# A nanobody against a plant SCP2 domain

A methionine on one of the target's helices was the most distinctive residue of this site, surrounded by side chains from the nanobody's framework and all three of its CDR loops. The target was an SCP2 domain-containing protein from flowering plants (Mesangiospermae).

Target sequence: MEGSNLKSAALLEQLHVHLASGAGKELVQMIGFVYHLNISPKKLGFDEEVFVVVDLKKGVVSKGPYEGKPDATFSFTDDDFLAISSGKLNPQMVFIMGKLKIKGSISAAQKSKPSKL

Starting nanobody: QVQLVESGGGLVQAGGSLRLSCAASRRLSDSDIVAWFRQAPGKEREFVAKINLGDRSTTYGDSVKGRFTISRDNAEYLVYLQMDSLKPEDTAVYYCAATDLLDIFMRREGSLYWGQGTQVTVSS

In silico complex, binder last:
């Protein structure tokens, strides 16, 4: 992400480059959703959010907001994004703890259900 | 992390039918997307079909549309590829792939889980 001061800016740029690769094009073909990322630089609810669009229909990562309706919107902190992407945090656990908020896709909402059956 | 195992490949005459299965090591959920790809010798790996398990929508590659059908079983561990009206051009190794809608947060290098592949050979 050009012009952002996010710690995750390099990760987002690497994702953008990856989506143009052969393996990334396969991922784009499989998912085909538009994701909207709302990234808080320090703390959820306190910071002005940085908006990032991960467009898995076109295979691009760009500044938001997205002009259409995204298939899912994810809200999290910059530090949590780095930790999830490096494998240090499990995204399902981060969601249960309230540190990752998800809106939109029915599949994403159902995956977040606790063991209350 | 999920492991995928394809089965059902083999030799079949042109015009015949074959059903491939993709078995997952865990229960497939409504957040999963499962796809079939194929790779013929000397060619790039090609998208064949996908199913979004949440809304059950399906998408097919142009070369197989109308002949192939992707589906899932009721037990939620299997995804099938029904291949009808097979042609010699369908000869390839067929791979099952899966991803999770949260996989963009996992590791930088991608998020697809691949099976080992199953050979389909269509003789004329």
């Amino acid at each position: 992400m050009e012009g952002s001061n996010l710690k995750s800016a390099a990760l987002l740029e690497q994702l953008h480059v990856h989506l143009a690769s052969g393996a990334g094009k396969e991922l784009v073909q499989m998912i085909g959703f538009v994701y909207h990322l709302n990234i808080s630089p320090k703390k959820l609810g306190f910071d002005e959010e940085v908006f990032v669009v991960v467009d898995l229909k076109k295979g691009v990562v760009s500044k938001g907001p997205y002009e259409g309706k995204p298939d899912a919107t994810f809200s999290f902190t910059d530090d949590d994004f780095l930790a999830i992407s490096s494998g240090k945090l499990n995204p399902q656990m981060v969601f249960i703890m309230g540190k990752l908020k998800i809106k939109g896709s029915i599949s994403a909402a159902q995956k977040s259900k606790p063991s209350k059956l | 992390q999920v492991q995928l195992v394809e089965s059902g490949g083999g030799l079949v005459q042109a015009g015949g039918s074959l059903r491939l299965s993709c078995a997952a090591s865990r229960r497939l959920s409504d957040s999963d997307i499962v796809a079939w790809f194929r790779q013929a010798p000397g060619k790039e790996r090609e998208f064949v079909a996908k199913i979004n398990l949440g809304d059950r929508s399906t998408t097919y590659g142009d070369s197989v549309k109308g002949r192939f059908t992707i589906s899932r079983d009721n037990a939620e561990y299997l995804v099938y590829l029904q291949m009808d009206s097979l042609k010699p051009e369908d000869t390839a190794v067929y791979y099952c792939a899966a991803t999770d809608l949260l996989d963009i947060f996992m590791r930088r290098e991608g998020s697809l889980y691949w099976g080992q592949g199953t050979q389909v050979t269509v003789s004329s």

All structures and changes in binding were predictions, not measurements. Numbering runs sequentially along each chain, without an antibody scheme.

That methionine, Met30, lay against binder Ile33, Ala35, Phe37, Lys50, Ala97, Thr99 and Leu112. Nearby, binder Arg45 formed a salt bridge with target Glu26, while CDR3 reached a hydrophobic patch including target Tyr35, Leu37, Phe74 and Phe81. Each mutant was built on and compared with the reference, the best design up to that point.

## Glycine 54 to serine

Changing glycine 54 to serine in CDR2 was predicted to be tolerated. The glycine had no stable target contact, and the serine only grazed target Ala109, probably too little to matter. The starting design remained the reference.

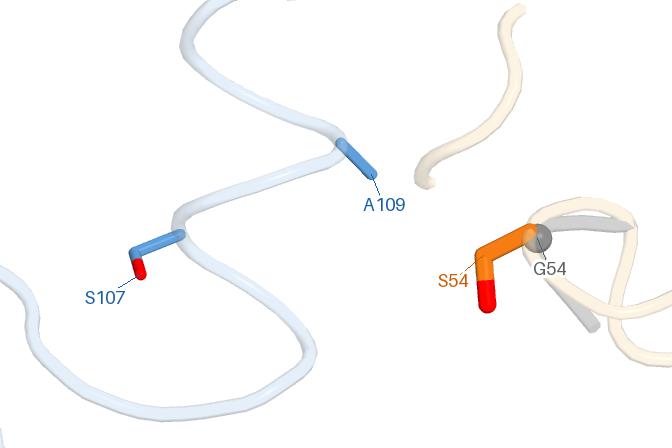
Glycine 54 to serine near target Ser107 and Ala109, with the old side chain gray, the new one orange and target residues blue. Dashes in these pictures mark polar contacts in a single prediction; a bond that most other predictions lack is treated as absent in the text.

## Valine 34 to tryptophan, serine 111 to glycine

Valine 34 to tryptophan in CDR1, with serine 111 to glycine in CDR3, came out level in the prediction and was not kept. Before and after, these positions merely brushed target Met30 and Leu27, respectively. Binder Leu102 gained contact with target Pro91, without evident benefit.

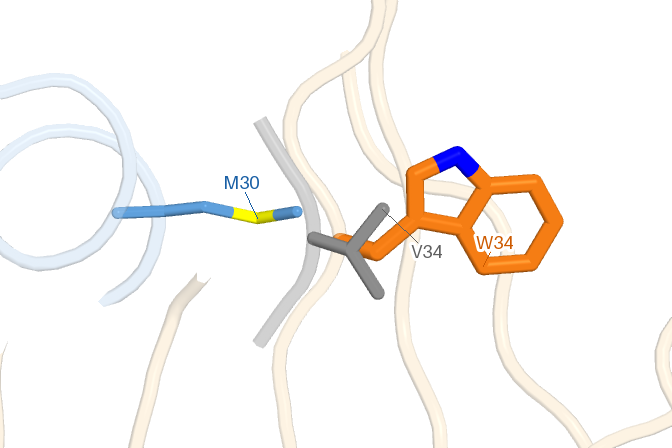
Valine 34 to tryptophan beside target Met30.

## Serine 31 to arginine, alanine 97 to histidine, arginine 108 to lysine

Combining serine 31 to arginine, alanine 97 to histidine and arginine 108 to lysine was predicted to be damaging. The mutant had no reliable pose and was discarded. Binder Ser31 and Arg108 had made little or no contact, whereas Ala97 had rested against target Met30. Crowding by histidine was therefore a plausible cause, though unproven.

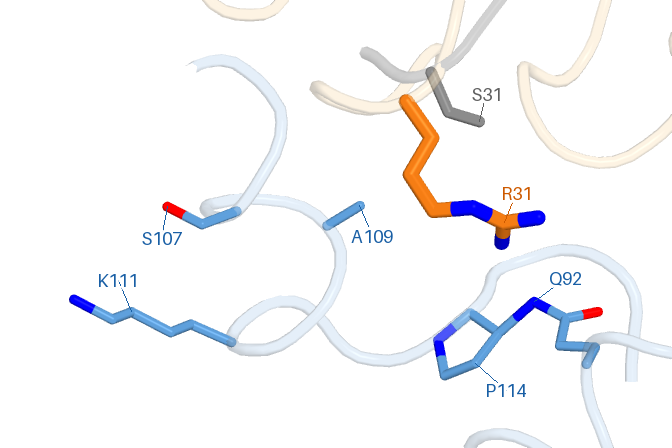
Serine 31 to arginine, with target Gln92, Ser107, Ala109, Lys111 and Pro114.

## Leucine 112 to tyrosine

Leucine 112 to tyrosine in CDR3 came out behind in the prediction and was dropped. The leucine had touched target Glu26, Leu27 and Met30; tyrosine retained only the latter two. Binder Ala97 also lost target Met30, and binder Met106 lost target Pro91. Despite gains elsewhere, the larger ring seemed to fit this helix less well.

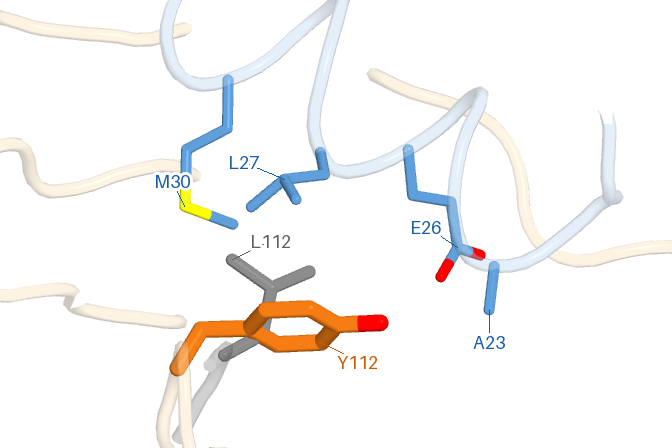
Leucine 112 to tyrosine beside target Ala23, Glu26, Leu27 and Met30.

## Lysine 50 to phenylalanine, alanine 97 to tyrosine, leucine 101 to isoleucine

Together, lysine 50 to phenylalanine, alanine 97 to tyrosine and leucine 101 to isoleucine were predicted to be severely damaging. No dependable pose emerged, and the reference stood. Binder Lys50 had hydrogen-bonded to the backbone of target Gln29 and Met30, which a phenylalanine side chain cannot do. Tyrosine may also have crowded target Met30, but the effects could not be separated.

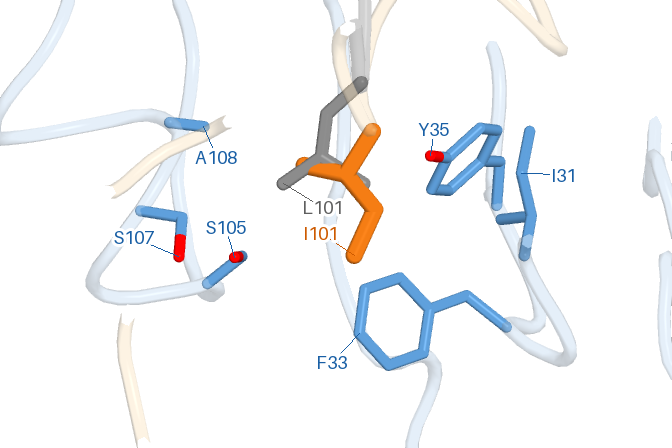
Leucine 101 to isoleucine, laid onto the reference pose, near target Ile31, Phe33 and Tyr35.

## Leucine 101 to isoleucine, glutamate 109 to arginine

Leucine 101 to isoleucine with glutamate 109 to arginine, both in CDR3, was predicted to be advantageous and became the reference. Isoleucine preserved the leucine's contact with target Phe33 and its backbone hydrogen bond to target Tyr35. The glutamate had lacked a steady partner, whereas the long arginine lay against target His18. That contact may have helped, although neither mutation was tested alone.

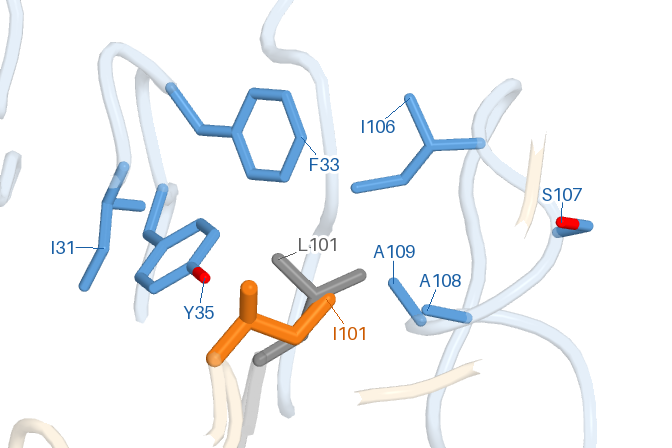
Leucine 101 to isoleucine among target Ile31, Phe33, Tyr35 and Ile106.

## Serine 29 to arginine, alanine 98 to arginine, phenylalanine 105 to tyrosine

The prediction was essentially unchanged by serine 29 to arginine, alanine 98 to arginine and phenylalanine 105 to tyrosine, so the reference stayed. Both arginines, like their predecessors, only skimmed the target. The phenylalanine had touched target Tyr35, Leu37, Phe74 and Phe81, while tyrosine met Phe81 and Ile84. The contacts did not explain why this loss cost nothing overall.

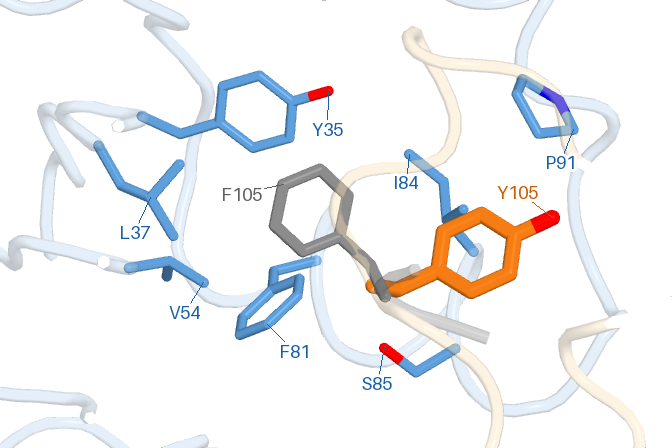
Phenylalanine 105 to tyrosine, with target Tyr35, Leu37, Phe81 and Ile84.

## Aspartate 32 to tyrosine, isoleucine 104 to leucine

Aspartate 32 to tyrosine and isoleucine 104 to leucine were predicted to be tolerated as a pair, and were not retained. Position 32 in CDR1 lost only a glancing contact with target Lys116. In CDR3, leucine met target Tyr35 and Leu56 as isoleucine had, consistent with their equal size and similar hydrophobicity.

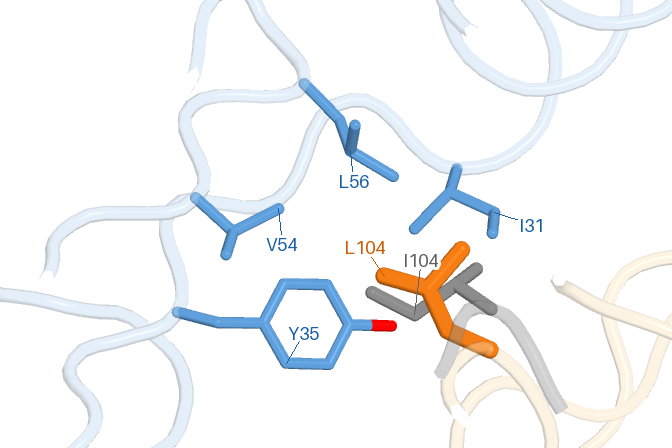
Isoleucine 104 to leucine near target Tyr35 and Leu56.

## Alanine 98 to valine

Alanine 98 to valine in CDR3 was predicted to be neutral. Both residues scarcely reached target Met30, so the added carbons probably had little to bury. Binder Arg107 picked up target Leu11, but the reference was not replaced.

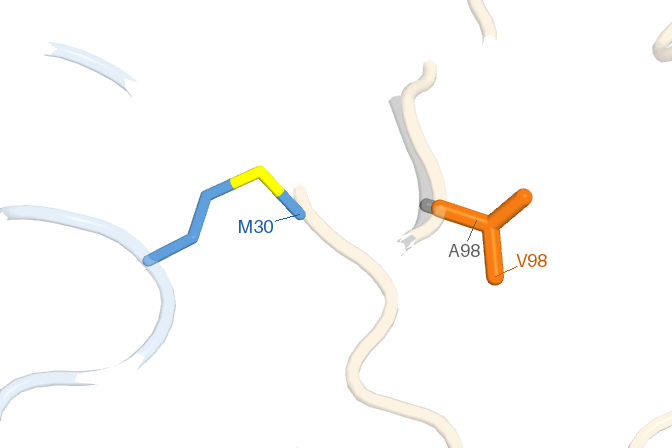
Alanine 98 to valine beside target Met30.

## Methionine 106 to proline

Methionine 106 to proline in CDR3 came out ahead in the prediction and was carried forward. In the reference, the methionine had only brushed target Ser85; proline nestled against Leu11, Phe81 and Ser85. The pose shifted: binder Ile104 traded target Leu56 for Phe74, and binder Phe105 left target Tyr35 and Leu37 while gaining Ile84. Proline's compact, backbone-restraining ring may have stabilized this arrangement.

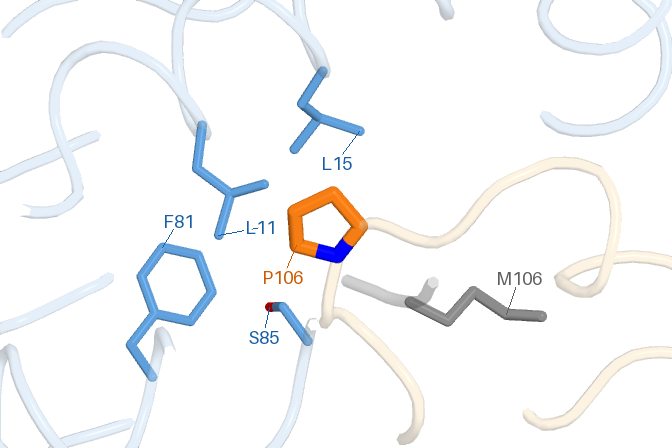
Methionine 106 to proline, with target Leu11, Leu15, Phe81 and Ser85.

## Isoleucine 104 to glutamate

Isoleucine 104 to glutamate in CDR3 was predicted to be damaging and was set aside. The isoleucine had sat among target Tyr35, Leu37, Phe74 and Phe76, whereas glutamate lay against Leu27 and Ile31. Neighboring binder Phe105 lost target Phe81 and Ile84, though it regained Leu37. A carboxylate is costly to remove from water, and these nonpolar surroundings probably offered little compensation.

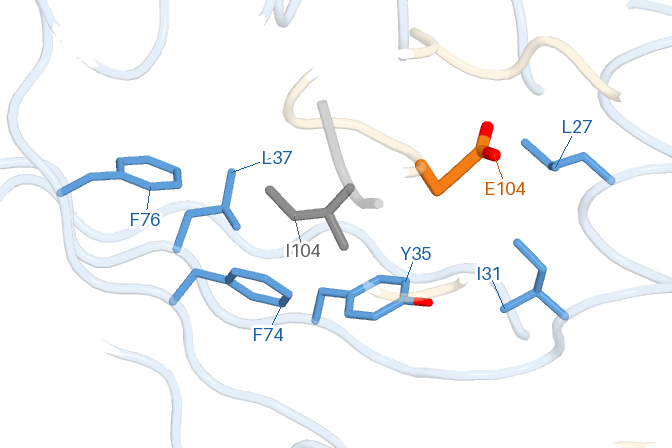
Isoleucine 104 to glutamate among target Leu27, Ile31, Tyr35, Leu37, Phe74 and Phe76.

## Alanine 98 to proline, leucine 102 to valine, leucine 112 to tyrosine

With alanine 98 to proline, leucine 102 to valine and leucine 112 to tyrosine, the mutant came out far behind in the prediction. It could not be placed with confidence and was abandoned. Binder Leu102 had reached target Phe74, Ile106, Gln110 and Leu117, perhaps too far for valine. Proline could have distorted the base of CDR3, and the tyrosine had already been unfavorable alone.

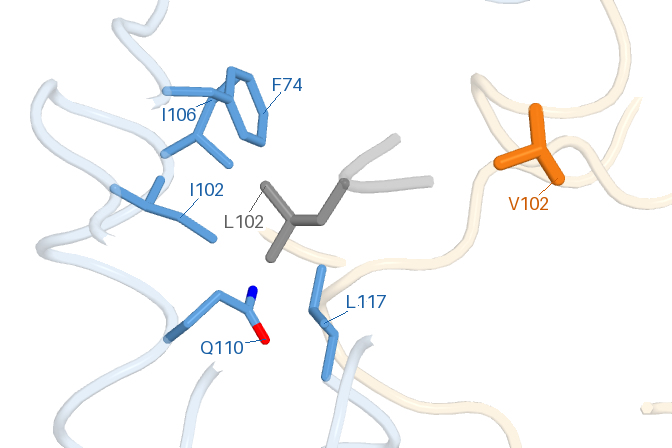
Leucine 102 to valine, laid onto the reference pose, with target Phe74, Ile102, Ile106, Gln110 and Leu117.

## Aspartate 30 to tryptophan, phenylalanine 105 to tryptophan, proline 106 to histidine

Aspartate 30 to tryptophan, phenylalanine 105 to tryptophan and proline 106 to histidine were jointly predicted to be advantageous, giving a new reference with a shifted pose. In CDR1, position 30 exchanged a backbone hydrogen bond to target Gln110 for packing against Ile106 and Gln110.

Binder Phe105 had contacted target Phe76, Phe81, Ile84, Pro91 and Leu100. Its tryptophan replacement spanned Leu15, Tyr35, Leu37, Val54, Phe74, Phe81 and Ser85. Histidine gave up the proline's packing and only grazed target Ser85. The broad indole rings may have offset that loss, but no mutation could be credited individually.

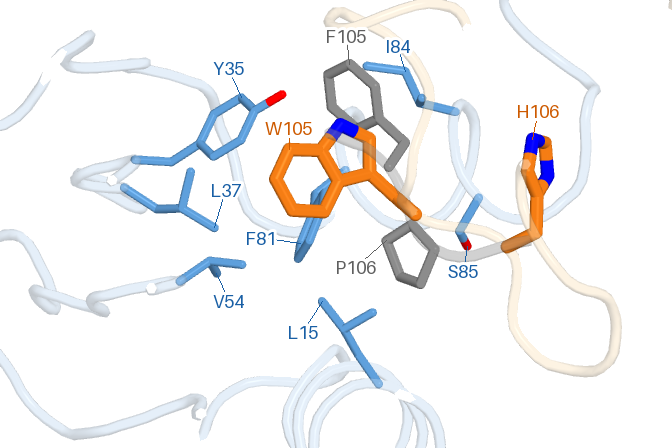
Phenylalanine 105 to tryptophan and proline 106 to histidine, with target Leu15, Tyr35, Leu37, Val54, Phe81 and Ser85.

## Serine 29 to tyrosine, isoleucine 104 to valine

Serine 29 to tyrosine with isoleucine 104 to valine came out behind in the prediction, leaving the reference in place. The CDR1 serine had by now formed a hydrogen bond with target Gln92, and tyrosine found no lasting contact. Valine kept the isoleucine's contact with target Tyr35, but binder Lys50 lost its bond to the backbone of target Ile31. The lost bonds may have outweighed new ones formed elsewhere.

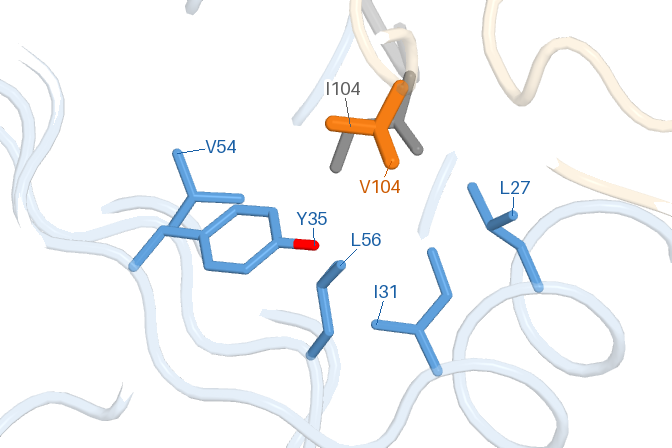
Isoleucine 104 to valine near target Leu27, Ile31, Tyr35, Val54 and Leu56.

## Alanine 35 to tryptophan

Alanine 35 to tryptophan in CDR1 was predicted to be highly damaging and was rejected. Both residues touched target Met30, but the pose moved. Binder Ile33 lost target Met30, binder Phe37 lost target Glu26, and binder Lys50 lost its bond to the backbone of target Gln29. The indole apparently took up space the target helix needed.

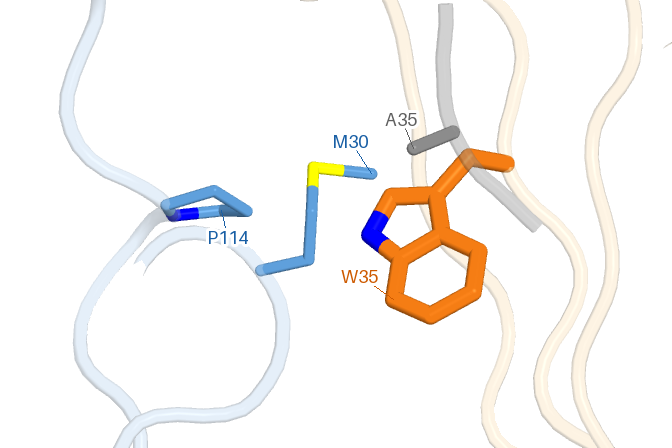
Alanine 35 to tryptophan, with target Met30 and Pro114.

## The final design

The best design came out far ahead of the start in the prediction, with a confidently modelled interface. It carried aspartate 30 to tryptophan, leucine 101 to isoleucine, phenylalanine 105 to tryptophan, methionine 106 to histidine and glutamate 109 to arginine.

Final nanobody: QVQLVESGGGLVQAGGSLRLSCAASRRLSWSDIVAWFRQAPGKEREFVAKINLGDRSTTYGDSVKGRFTISRDNAEYLVYLQMDSLKPEDTAVYYCAATDILDIWHRRRGSLYWGQGTQVTVSS

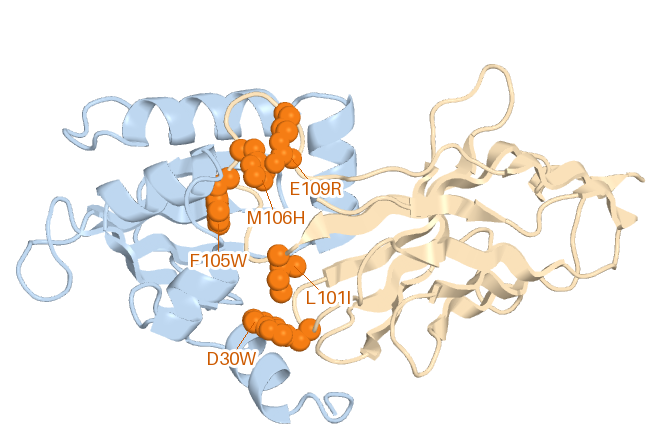
The final complex, with the target pale blue, the binder pale orange and side chains differing from the start as orange spheres.

## What this target wanted from a binder

Around target Met30, the predictions favored a snug fit: alanine at binder position 35, probably also at 97, and leucine at 112. Binder Lys50 supplied hydrogen bonds to the target backbone, and binder Arg45 paired with target Glu26.

At the hydrophobic patch, they favored aliphatic residues at binder positions 101, 102 and 104 and a large aromatic at 105. Proline helped at 106, although histidine served alongside the tryptophans. The best combination also included binder Trp30 against target Ile106, Ser29 bonded to target Gln92, and Arg109.

The predictions argued against bulky rings crowding target Met30, a negative charge at binder position 104 and, less certainly, replacing binder Lys50 or Ser29 while they held hydrogen bonds.